The starting design is a helical minibinder of 94 residues, set against a carrier domain-containing protein from Actinomycetes. All structures and binding effects described here come from computation, and none from laboratory measurement.

Target sequence: MNTVEELCTLISSKITWGRGEEPQQLSPDTPLLEQGLLDSLSIMQIVAALDAQAGIVLPDTEIVAANFRSPQALWGVVENIRAGAAL

Starting binder sequence: SEDKIKELQKEFQEEVLNNYASVKDKFKKAGIDLGRVFRGLPHLDDDFAIKALAVIYLALKNGKDKDELEDVLKEYFPDEEDEIEETVEILKSQ

From binder helix 1, Gln13 hydrogen-bonds to the backbone of target Leu38 and rests against Asp39 and Ser40. Binder Leu17 lies among target Leu33, Ile43, Val64 and Ala65, sharing a backbone hydrogen bond with Ala65. From helix 2, Tyr20 covers target Asp60 and Ile63, while Lys24 forms a salt bridge with that aspartate. Helix 3 sets Phe38 against target Met44 and pairs Arg39 with target Asp51. Helix 4 brings Asp46 to target Leu41 and Ile50 to target Ser40. Every replacement is made in the binder, and every variant is built on and compared with the running best, initially this design.

Predicted engagement of the target by the L17N/K24M variant wanes. No reliable pose emerges, but both replacements are suspect: asparagine brings a polar amide to a hydrophobic patch, and methionine lacks the charge that pairs with target Asp60.

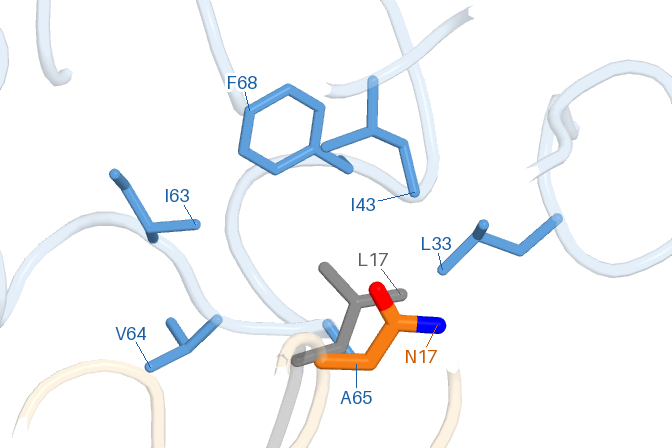
L17N, laid onto the earlier design's pose near target Leu33, Ile43 and Val64, with the old side chain gray, the new one orange and target residues blue. These views use one predicted model apiece and draw its polar contacts as dashes; a bond that most other predictions lack is treated as absent in the text.

For F12T/V16F, computed binding is lower. In the starting binder, Phe12 has no stable partner and Val16 only grazes target Ile63. The variant cannot be placed with confidence, and the contacts do not explain the loss.

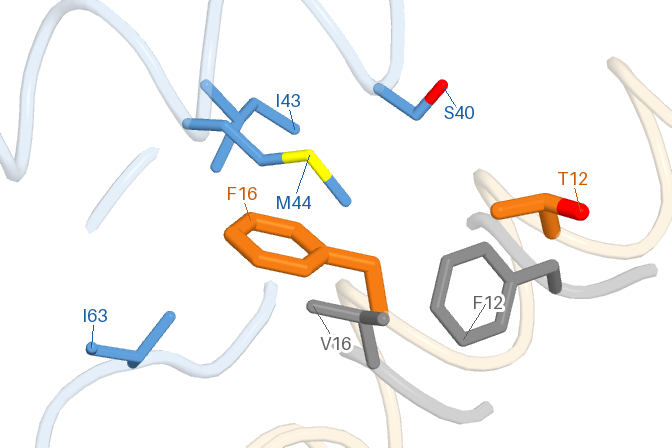
V16F and F12T beside target Ser40, Ile43, Met44 and Ile63.

Set against the running best, Q13I/Y20L is predicted to bind worse. Its pose is uncertain. Isoleucine cannot reproduce glutamine's hydrogen bond to target Leu38, and leucine offers less surface than tyrosine to target Asp60 and Ile63, so either might contribute.

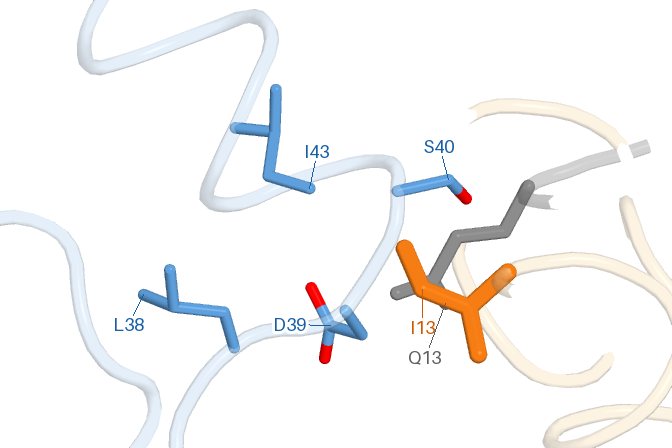
Q13I beside target Leu38, Asp39, Ser40 and Ile43.

With Y20E/K24N, modelled engagement weakens. No dependable complex results, but the replacements would put a negative charge near target Asp60 while removing its positive partner, which suggests repulsion.

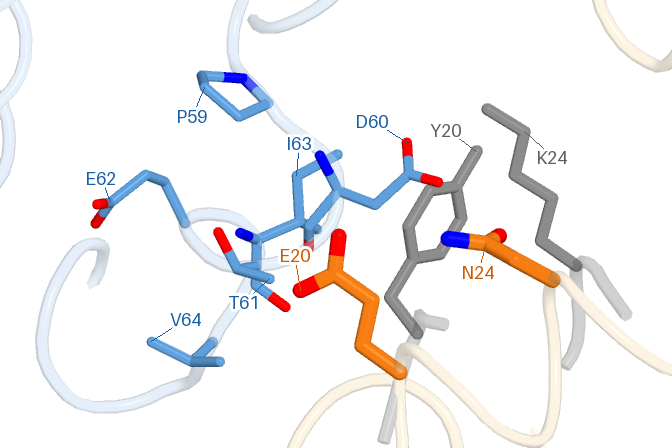
Y20E/K24N, laid onto the earlier design's pose, with target Pro59 through Val64.

For Y20L/R39K, predicted binding is about steady, and the running best stands. Binder Leu20 keeps tyrosine's contacts with target Asp60 and Ile63 and adds Met44, while binder Lys39 loses the salt bridge to target Asp51. Unless the effects cancel, neither the ring nor that bridge seems essential, which casts suspicion on Q13I in the earlier pair.

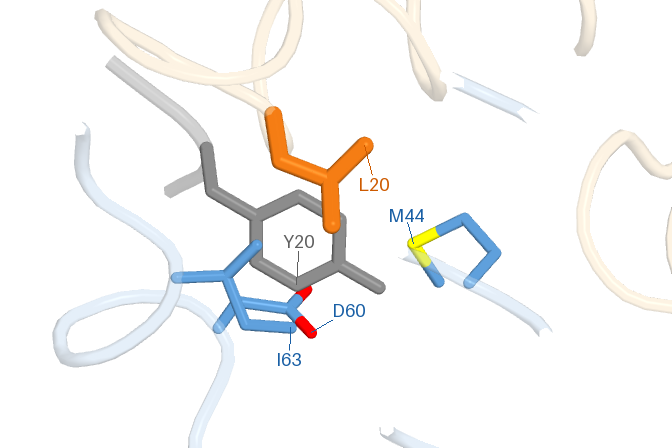
Y20L among target Met44, Asp60 and Ile63.

The L17E/I50S variant is computed to bind worse than the running best. Although its placement is unresolved, glutamate would carry a charge into the nonpolar patch around target Ile43, and serine would offer less packing against target Ser40.

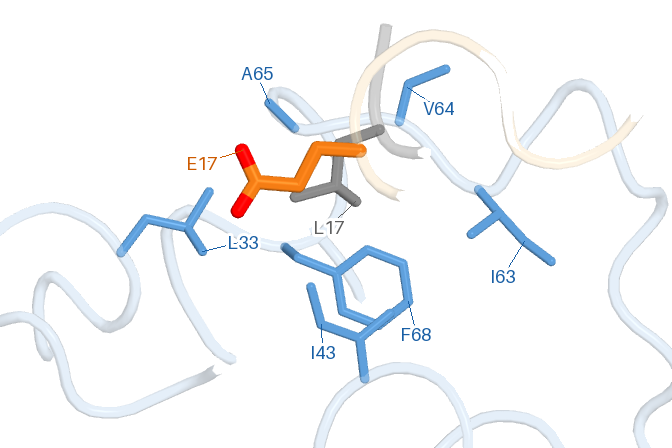
L17E near target Leu33, Ile43, Val64 and Ala65.

Expected engagement by L17M/L41M declines, and the variant has no trustworthy pose. Methionine is hydrophobic but may fit the patch less well than branched Leu17 does. Binder Leu41 has no regular target contact, though its replacement could also matter.

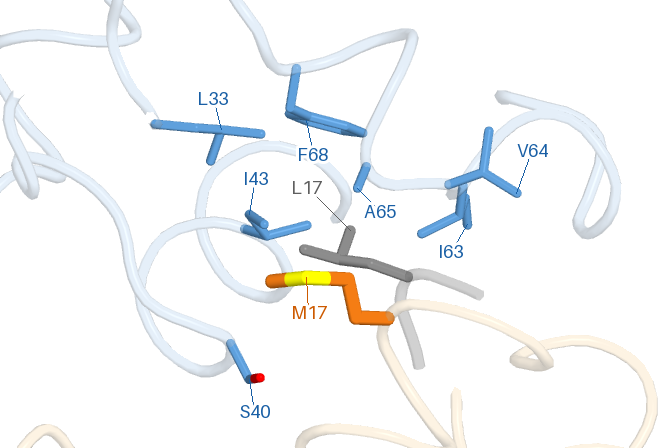
L17M near target Leu33, Ile43, Val64 and Phe68.

For Q13K/Y20L, modelled binding is lower. The geometry is uncertain, but since Y20L is tolerated alongside R39K, Q13K is the likelier cause. Glutamine's neutral amide appears to suit the target backbone at Leu38 better than either a charged or a hydrophobic group.

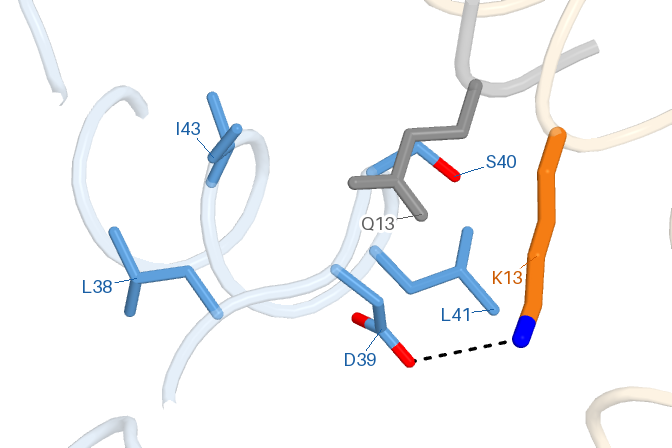
Q13K beside target Leu38, Asp39 and Ser40.

Compared with the running best, still the starting design, L17E/K24E has worse predicted binding. No clear pose is found. Both glutamates plausibly conflict with their surroundings, one facing hydrophobic side chains and the other the like charge of target Asp60.

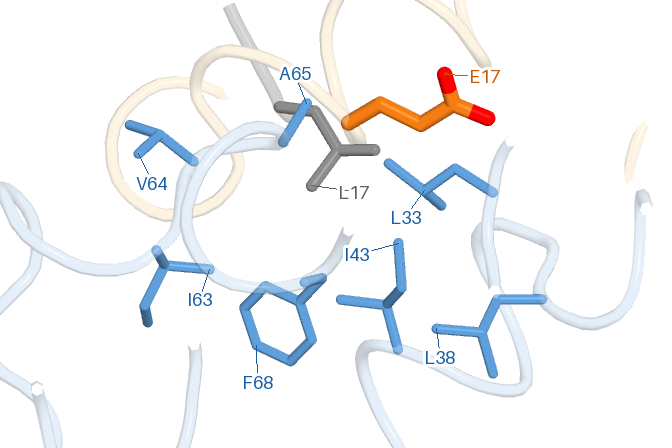
L17E with target Leu33, Leu38, Ile43 and Val64.

Predicted engagement by F38V/P42E intensifies greatly, making it the running best. Binder Val38 retains target Met44 and adds Gln45. Where proline had no lasting contact, binder Glu42 forms a salt bridge with target Lys14 and also meets Gln45.

The wider interface shifts too. Binder Ala21 reaches target Asp60, binder Leu34 reaches target Met44, and binder Asp46 leaves target Leu41 to hydrogen-bond with Thr16. Helix 1 loses its hydrogen bonds to target Leu38 and Ala65. Removing a bulky ring and a helix-straining proline may let the binder settle differently, but neither replacement can be credited alone.

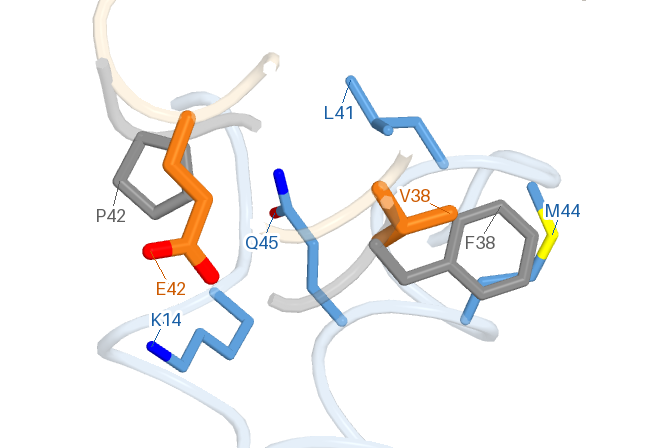
F38V/P42E with target Lys14, Met44 and Gln45, the old binder laid onto the new pose.

For F12W/D46A, computed binding is much lower. In the running best, binder Phe12 now lies against target Ser40 and Met44. Tryptophan keeps both and adds a hydrogen bond to Ser40, while binder Ala46 touches target Thr16 without hydrogen-bonding to it. Crowding by the larger ring or the reduced side chain at position 46 could be responsible.

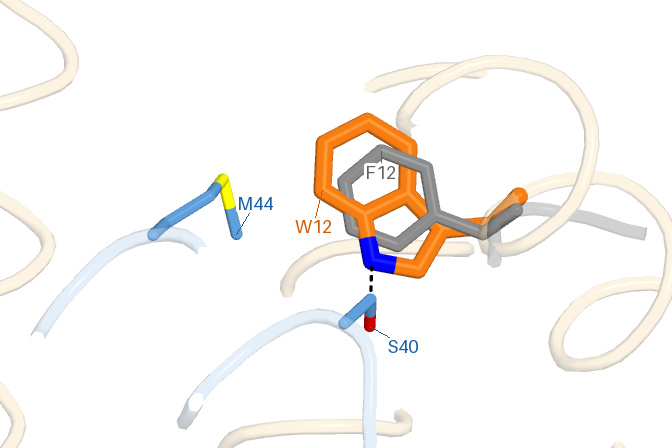
F12W against target Ser40 and Met44.

Weighed against the running best, K24Y/D46L is predicted to bind far worse. Binder Tyr24 gives up both packing and charge pairing with target Asp60, and binder Leu46 stays against target Thr16 without the hydrogen bond. Losing polar interactions at both sites probably accounts for the drop.

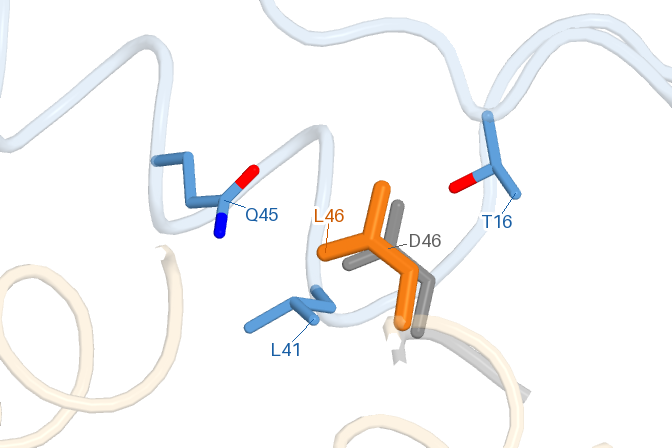
D46L near target Thr16, Leu41 and Gln45.

Modelled engagement by G35M/D46K strengthens, and this variant becomes the running best. Binder Met35 reaches target Met44 and Ala48, nonpolar surface that glycine cannot cover. Binder Lys46 keeps contact with target Thr16 but loses the hydrogen bond, so that bond appears dispensable. Binder Gln13 regains its bond to target Leu38 and touches Ile43, binder Leu17 picks up target Leu33, and binder Glu42 leaves target Gln45. Added hydrophobic burial is a plausible benefit, though the lysine may share the credit.

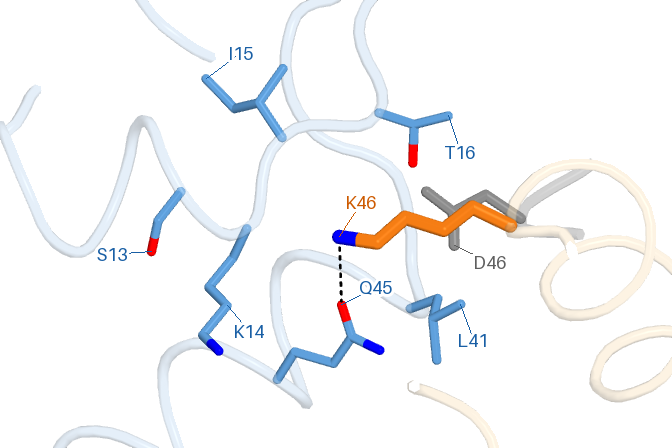
D46K beside target Ser13, Lys14, Ile15 and Thr16.

For E42S/I50A, predicted binding is higher, and both replacements are carried forward. Binder Ser42 surrenders the salt bridge to target Lys14 and only brushes Gln45. Binder Ala50 keeps target Leu41 but drops isoleucine's contacts with Thr16 and Asp39.

Elsewhere, the backbone of binder Gln13 bonds to target Ser40, binder Leu17 reaches target Ile63, and binder Lys46 bonds to the backbone of target Ser13. Binder Gln13 and Val16 release target Asp39 and Met44, respectively. The smaller side chains may allow a seating that is worth more than the contacts lost.

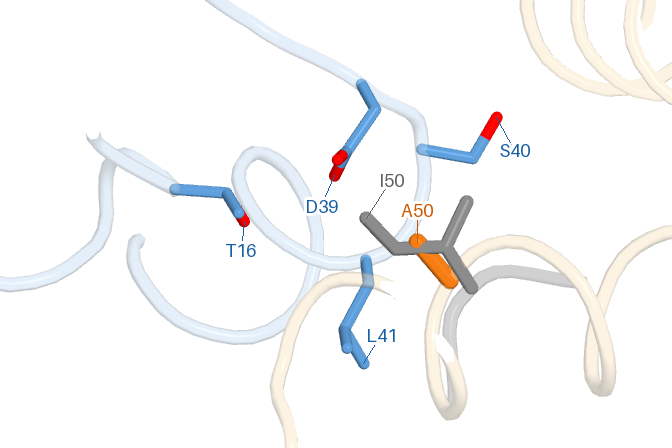
I50A with target Thr16, Asp39, Ser40 and Leu41.

The K24S/A49L variant is computed to bind far worse than the running best. Binder Ser24 scarcely reaches target Asp60, and the salt bridge disappears. Binder Leu49 gains packing against target Leu41, but amid other shifts helix 1 loses its backbone bond to target Ser40 and contacts with Ile43 and Ile63. The missing lysine is the likely cause, although leucine's bulk may also disturb the seating.

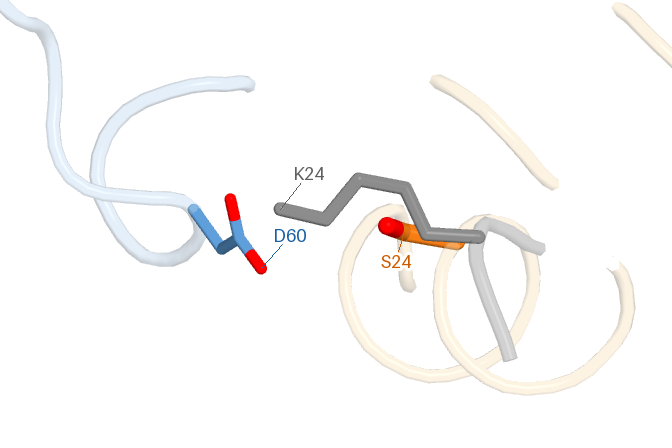
K24S opposite target Asp60.

Expected engagement by F12Y/R39K falls sharply. Binder Tyr12 keeps target Ser40 but loses Met44, while either side chain at binder position 39 merely skims target Ala48. Binder Ser42 gains a hydrogen bond to target Gln45, but binder Val38 leaves target Leu41 and binder Asp45 loses its salt bridge with target Arg19. Because R39K is tolerated in an earlier setting, the added hydroxyl is the stronger suspect.

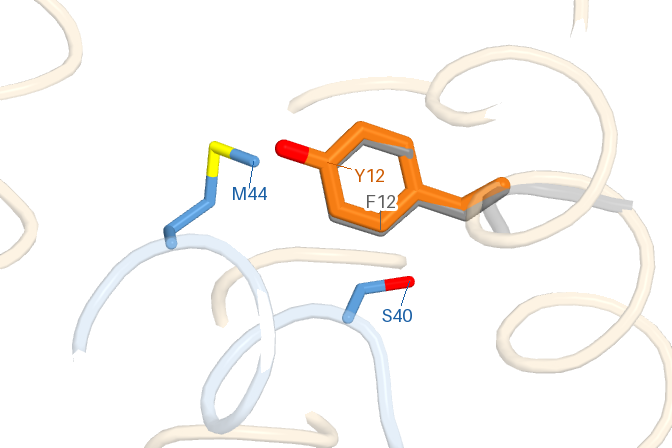
F12Y against target Ser40 and Met44.

For L41V/D47T, modelled binding is essentially steady, and the running best is retained. Before and after, these positions make only glancing contact with target Leu41 and Thr16, respectively. Binder Leu17 gains target Phe68, perhaps offsetting the contacts that binder Met35 and Val38 lose with target Met44 and Leu41.

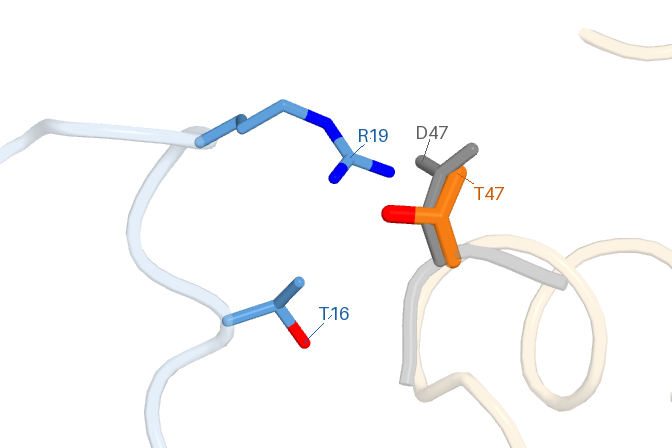
D47T near target Thr16 and Arg19.

The best design overall carries G35M/F38V/P42S/D46K/I50A. It has a confidently modelled interface and is predicted to bind far better than the start.

Its sequence: SEDKIKELQKEFQEEVLNNYASVKDKFKKAGIDLMRVVRGLSHLDKDFAAKALAVIYLALKNGKDKDELEDVLKEYFPDEEDEIEETVEILKSQ

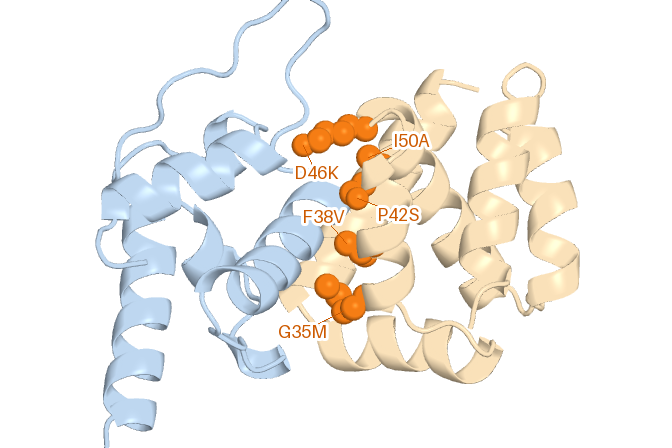
The whole final complex, with the target pale blue, the binder pale orange and side chains that differ from the start as orange spheres.

Against this target, the predictions favor well-fitted hydrophobic contacts supported by specific polar ones. Binder position 17 prefers leucine for the patch formed by target Leu33, Ile43, Ile63, Val64 and Ala65. Target Met44 is surrounded by binder Phe12, Tyr20, Leu34, Met35, Val38 and Leu53, with leucine apparently acceptable at position 20. The favored polar partners are Gln13 for the backbone of target Leu38, Lys24 for target Asp60, Asp45 for target Arg19, and Lys46 for target Ser13 and Thr16. Compact side chains are favored at binder positions 38, 42 and 50.

The predictions disfavor polar or charged residues at binder position 17, loss of the amide at 13, loss of the positive charge at 24, and rings larger or more polar than phenylalanine at 12. Because the replacements come in pairs, each preference remains an inference, best supported where different variants agree, as they do for binder Leu17 and Lys24.